User: What is the target, and where does the binder sit?

Model: The target is HxsD, a His-Xaa-Ser system protein from Xanthomonadales, possibly just one domain of it. A nanobody sits across a helix, a neighbouring strand and the loop that follows.

User: Here is the target: MAPIRLSMDAGFFSAEVIARTAHRYTDHFFVELTSSDDVHVVTLTPKRDEVDSTSIEGRFRNDALDERLRERIRAETADLQVSLVQSALRQAMPTGPES

And the starting nanobody: QVQLVESGGGLVQAGGSLRLSCAASGRTNVILQVGWFRQAPGKEREIVGAIEWAIDRTYYADSVRGRVTISRDYAQNTVYLQMNSLKPEDTAVYYCAASRSIFGLGRLRESNVDYWGQGTQVTVSS

Co-folded model of the target and the binder:
């Protein structure tokens, strides 16, 4: 089986994003990932001849963008949660009607 | 450069428990797996288990399965090896190991280790 080799920019994609992306492919591919300061190298080798590997590079890159967006949302949501708690602490909890 | 510092080794009675810690420092953002190896006197170094950094997937050697647990503290960049029901044959030097690579289902092999700790002695008395 001919491997498909992808180089992903490490300045744009974290190693964790690429690792999460690569794990989506383990059902049908042998996955190898090596991380460095400049690039993450991903190698996808079809497990069987009937595995469709056409367009897999494009699909992988799109999935990596999706995982990167999810990473940013997780980080931004965590910041908002901290900010909302801090705002509530600055203002006393209202003594209001029964809930 | 990545530095790994183990702690928590020592003498323990058979049947007891011990938790080893491996603190990682330096350029840890390139690390994809962290694991534990051990080397008993007169034997080759063998894997105990490993954790894949991104998704917390763990793997354990058959010889220790059911008795050890590997976990991670994200805030402190620390990996733990909890060992329970210790036996005299668990006596060994335990090494923390880190890799910038993942192969297949996250198995860590000695040939793929990029950074080693200095090792910590665990001795299990009868």

How do they meet?

Model: Numbering each chain sequentially, the binder's CDR3 runs along the target strand from V31 to S35. CDR2 faces helix residues E16, R20 and H23, while CDR1 reaches loop residues S36 and D37. Every structure here, and every gain, loss or tie, is a computed estimate, not a measurement.

User: What does R to L at position 100, in CDR3, do?

Model: That mutant ranks far worse. R100 hydrogen-bonds to the backbone of target S35 through both its main chain and its side chain. With leucine, no reliable pose emerges, perhaps because its side chain offers no polar group.

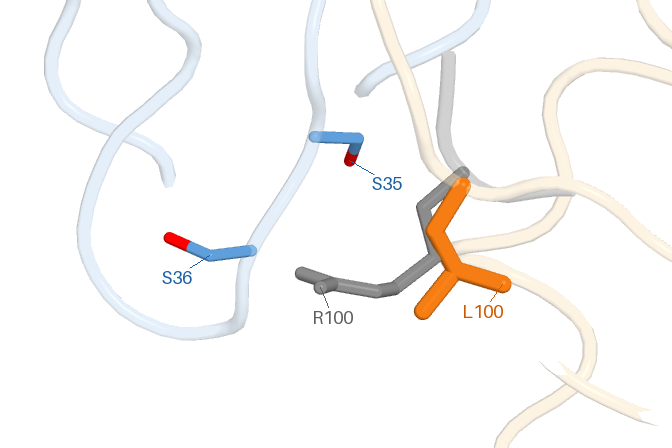
R to L at position 100, overlaid on the earlier pose near target S35 and S36, with the old side chain gray, the new one orange and target residues blue. These views use one predicted model apiece and draw its polar contacts as dashes; only those that persist from model to model count as bonds in the text.

User: And V to N at position 30, in CDR1?

Model: It ranks better and becomes the running best. Valine only rests against target S36. Asparagine contacts S35 and S36 and hydrogen-bonds to S35 and D37, so its amide seems to suit this polar loop, even though binder R100 loses its side-chain bond to S35.

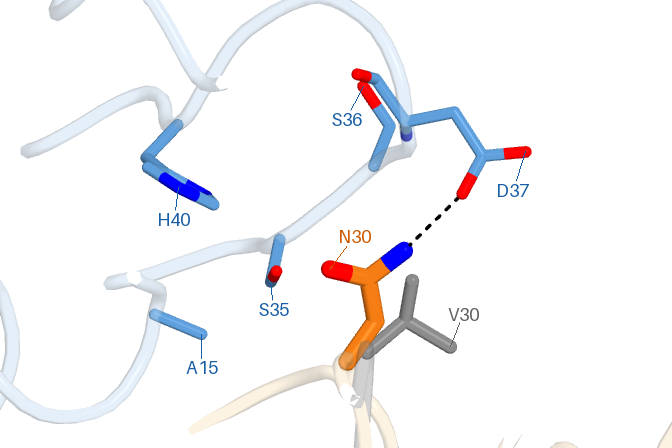
V to N at position 30, beside target S35, S36 and D37.

User: What about N to L at position 29, I to L at position 55 and I to M at position 102 together?

Model: The trio ranks worse. Binder residue 29 loses a faint contact with target D37, L55 touches R20 as well as H23, and M102 keeps the backbone bond to L33. These small shifts do not explain the drop.

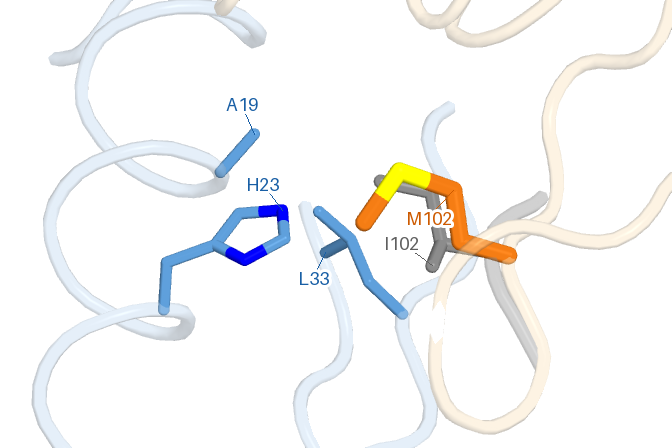
I to M at position 102, with target A19, H23 and L33.

User: N to G at position 30?

Model: This ranks worse than the running best. Glycine only grazes target A15 and S35, and asparagine's hydrogen bonds vanish. A new salt bridge from binder R100 to target D37 apparently cannot compensate.

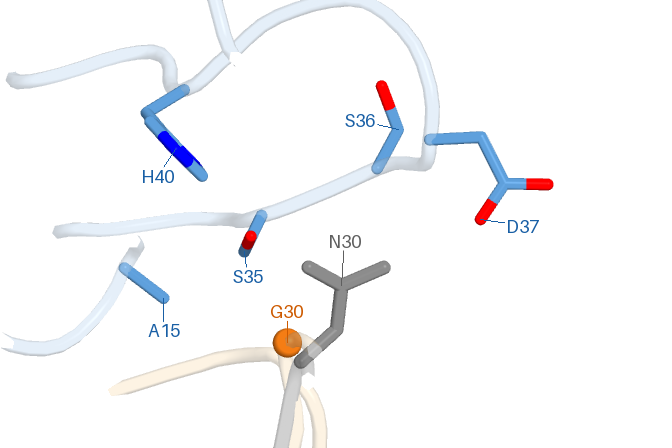
N to G at position 30, near target A15, S35 and D37.

User: How does S to F at position 101 fare?

Model: It ranks far worse. This CDR3 serine hydrogen-bonds to target T34. Phenylalanine replaces the hydroxyl with a bulky ring, and the mutant has no dependable pose.

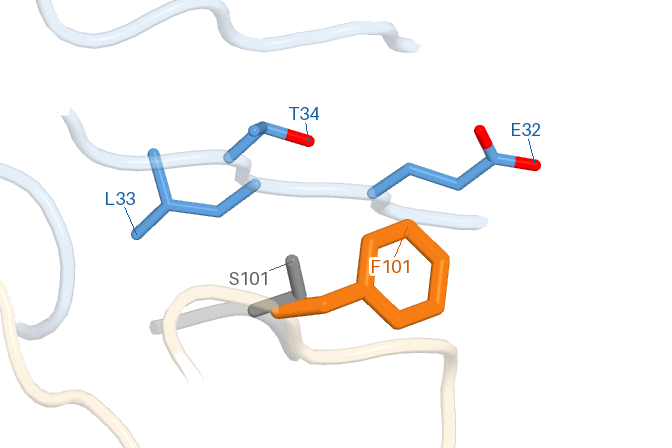
S to F at position 101, by target E32, L33 and T34.

User: And N to S at position 30?

Model: Serine ranks worse. It still touches target S35 and S36 but makes neither of asparagine's hydrogen bonds. Polarity alone seems insufficient, and the amide's reach probably matters.

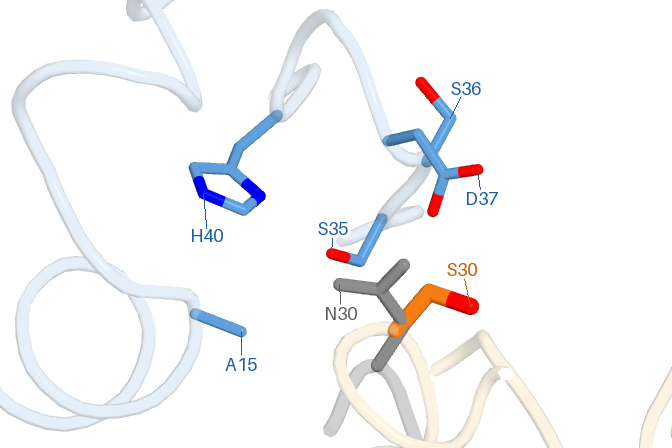
N to S at position 30, alongside target S35, S36 and D37.

User: F to L at position 103?

Model: The ranking is about level, so F103 stays. Both side chains lie against target E32, suggesting that this CDR3 contact needs no aromatic ring. Binder L105 also loses its contact with target T26.

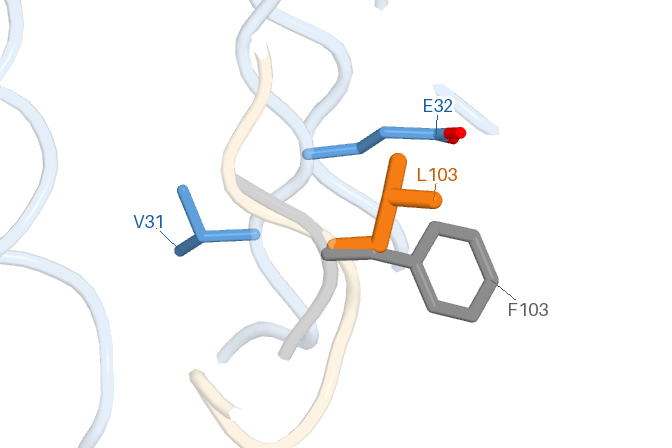
F to L at position 103, next to target V31 and E32.

User: What of L to K at position 32, W to H at position 53 and F to Y at position 103?

Model: Together they rank far worse, with no trustworthy pose. In the running best, L32 of CDR1 nestles against target A15, L33 and S35, W53 brushes E16, and F103 meets E32. Putting lysine's charge in a largely nonpolar spot is a plausible cause, but the mutations are not separated.

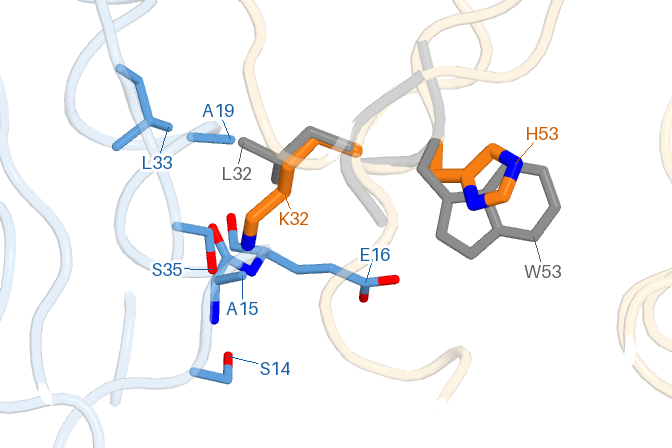
L to K at position 32 and W to H at position 53, overlaid on the earlier pose near target A15, E16, L33 and S35.

User: S to P at position 101?

Model: Proline ranks far worse, and no convincing complex is predicted. It removes the hydroxyl that bonds to target T34, and it may also distort the backbone between binder R100 and I102, which both pair with the strand.

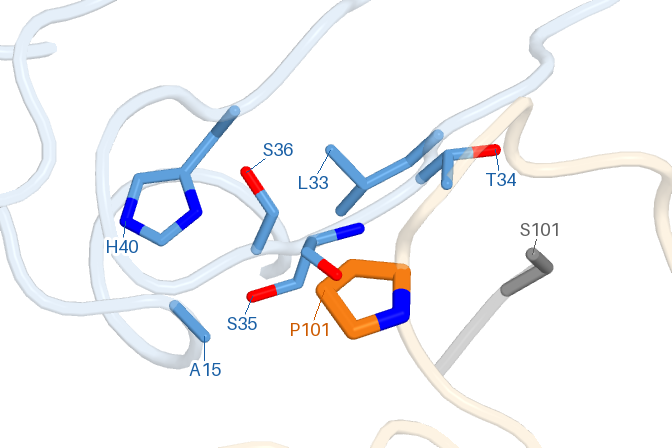
S to P at position 101, overlaid on the earlier pose by target L33, T34 and S35.

User: How about L to S at position 105, in CDR3?

Model: This mutant ranks better and is carried forward. Leucine leans on target T26, whereas serine hardly reaches it, and binder I102 gains contact with target A19. A smaller side chain may let the loop settle differently.

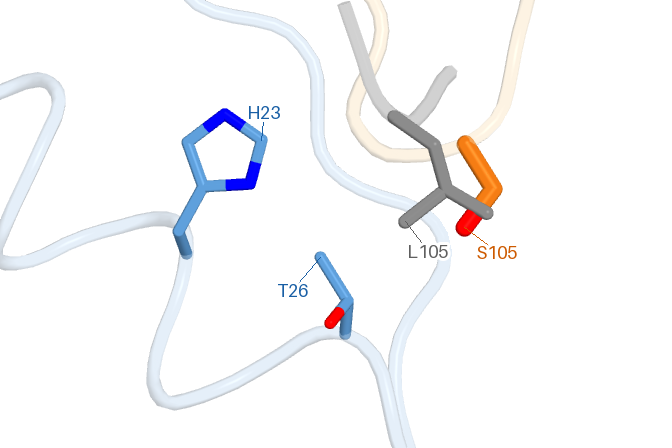
L to S at position 105, near target H23 and T26.

User: With S105 in place, what does S to F at position 101 do?

Model: Again it ranks far worse. This time there is a pose, with the ring against target E32 and T34, but the hydrogen bond to T34 is gone, as is binder I102's contact with A19. Nonpolar contact seems a poor substitute for that bond.

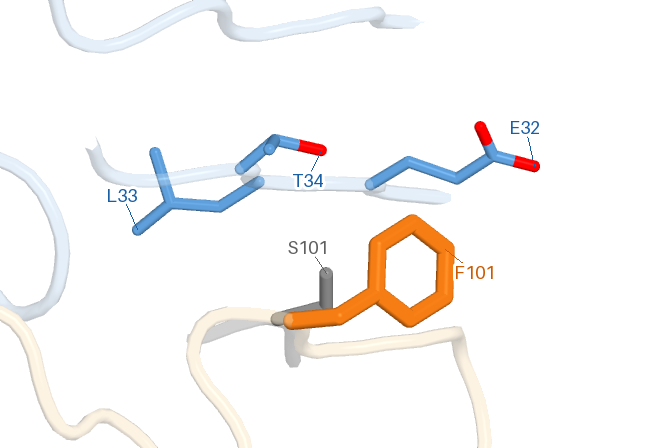
S to F at position 101 in the S105 design, with target E32, L33 and T34.

User: And A to W at position 54, D to G at position 56 and G to S at position 104?

Model: The combination ranks better, making it the running best. In CDR2, W54 keeps alanine's contact with target E16 and backbone bond to R20, and its broad ring also covers A19. Residue 56 has no lasting target contact either way. S104 retains the backbone pairing with target V31, adding a side-chain hydrogen bond and closer contact there.

Meanwhile, binder L32 loses contact with A15, binder I102 with A19, and binder E52 no longer hydrogen-bonds to H23. No single mutation can take the credit.

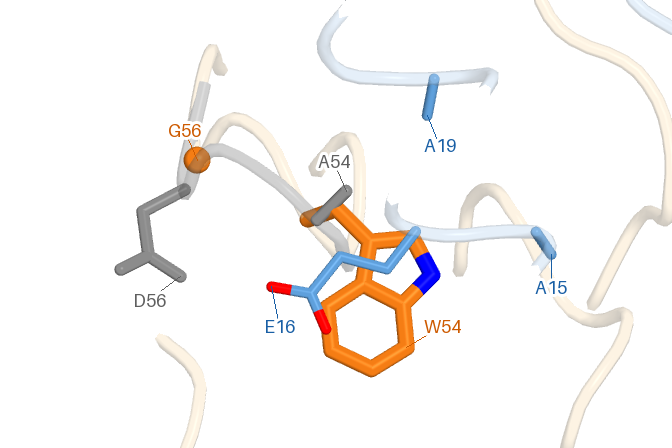
A to W at position 54 and D to G at position 56, with target A15, E16 and A19.

User: S to A at position 104?

Model: There is little change in rank, and S104 remains. Alanine keeps the backbone bond to target V31 and touches F30, while binder I102 loses its side-chain contact with L33. The hydroxyl's extra bond to V31 therefore looks dispensable.

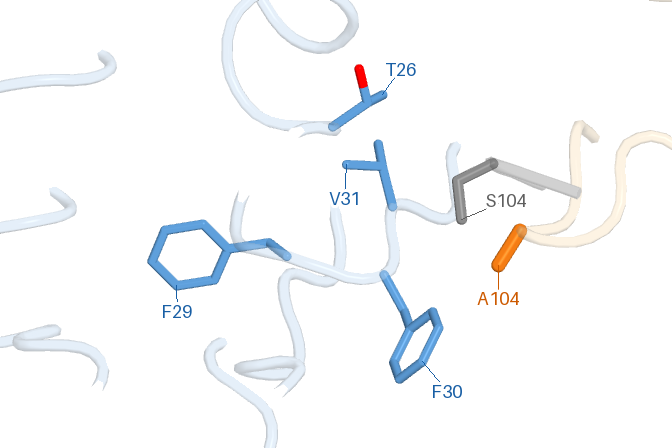
S to A at position 104, beside target F30 and V31.

User: What about W to A at position 54, I to L at position 55 and S to F at position 101?

Model: That set ranks far worse. A54 gives up target A19, L55 keeps R20 and H23, and F101 touches E32 with no bond to T34. Binder R57 gains contact with H23 and binder F103 with F30, while I102's side chain leaves L33. Given its showing alone, F101 is the likeliest cause.

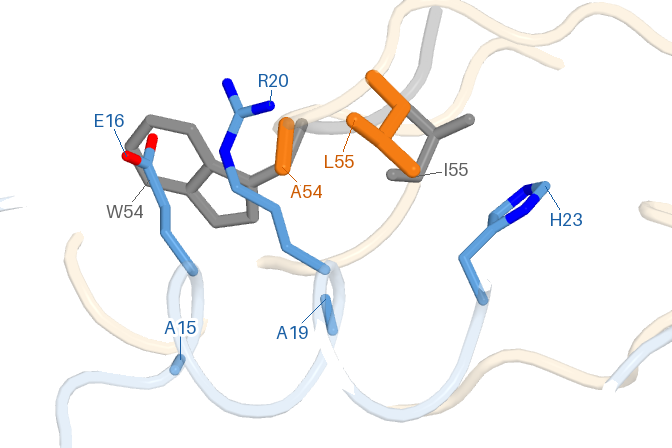
W to A at position 54 and I to L at position 55, against target E16, A19, R20 and H23.

User: And W to A at position 54 and I to L at position 55, with F to R at position 103?

Model: This one ranks worse. A54 again loses target A19, while L55 and R103 keep their predecessors' contacts and binder L32 regains A15. Arginine forms no salt bridge with target E32, despite the opposite charges. Losing tryptophan may matter, but it is not isolated.

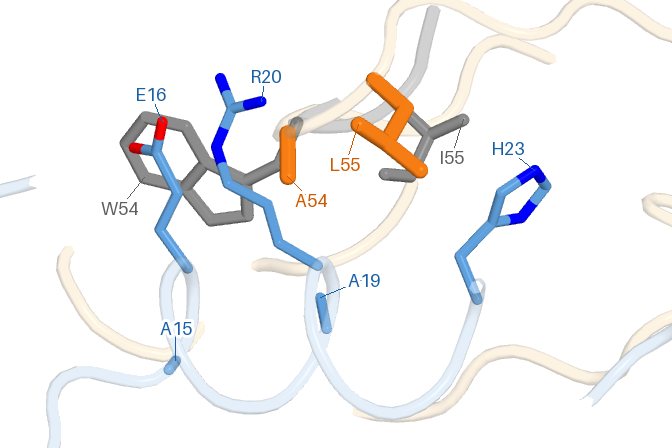
W to A at position 54 and I to L at position 55 in the R103 mutant, with target E16, A19, R20 and H23.

User: I to Q at position 55, S to R at position 101 and I to H at position 102?

Model: The mutant ranks worse. Q55 keeps target H23 but trades contact with R20 for a hydrogen bond to A19's backbone. H102 preserves isoleucine's contacts with L33. R101 touches T34 without hydrogen-bonding to it, which fits the other losses at this position, though any of the three mutations could contribute.

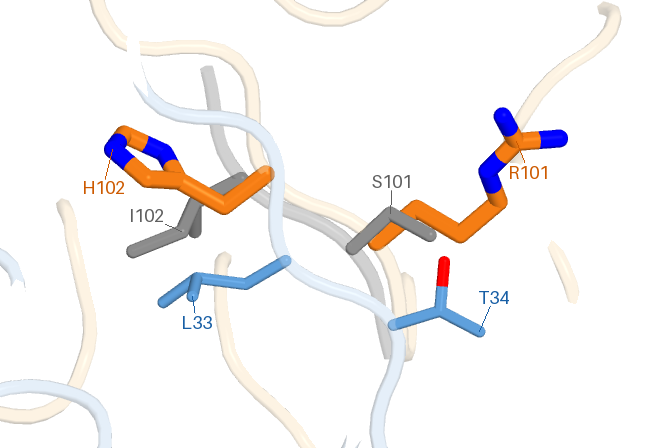
I to H at position 102 and S to R at position 101, by target L33 and T34.

User: Which design comes out on top?

Model: The one carrying N30, W54, G56, S104 and S105. It ranks far better than the start, with a confidently predicted interface.

Its sequence is: QVQLVESGGGLVQAGGSLRLSCAASGRTNNILQVGWFRQAPGKEREIVGAIEWWIGRTYYADSVRGRVTISRDYAQNTVYLQMNSLKPEDTAVYYCAASRSIFSSGRLRESNVDYWGQGTQVTVSS

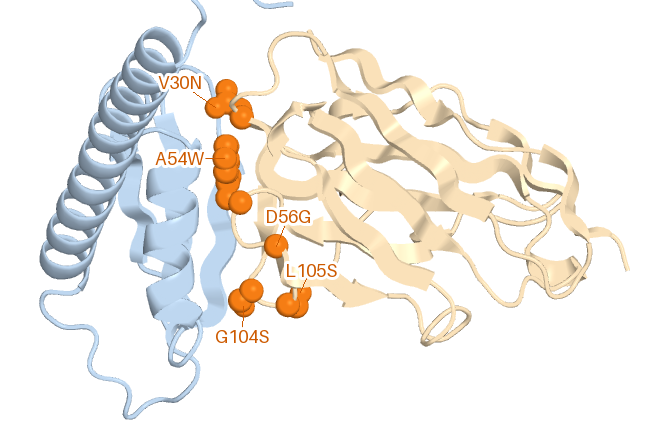
The whole final complex, with the target pale blue, the binder pale orange and side chains that differ from the start as orange spheres.

User: So what does this target want from a binder?

Model: The predictions favor a CDR3 whose backbone pairs with target S35, L33 and V31 through binder positions 100, 102 and 104. Arginine is preferred over leucine at 100, and serine at 101 for its bond to T34. Position 103 accepts phenylalanine or leucine, 104 serine or alanine, and 105 does better with serine than leucine.

At the target's polar loop, they favor asparagine at binder position 30, beside R27's salt bridge to D37. Nonpolar side chains at binder positions 32, 54 and 55 cover target L33 and the helix, though support for L32, W54 and I55 comes only from combined mutations.

They argue against shortening N30, and most strongly against leucine at 100 or phenylalanine or proline at 101.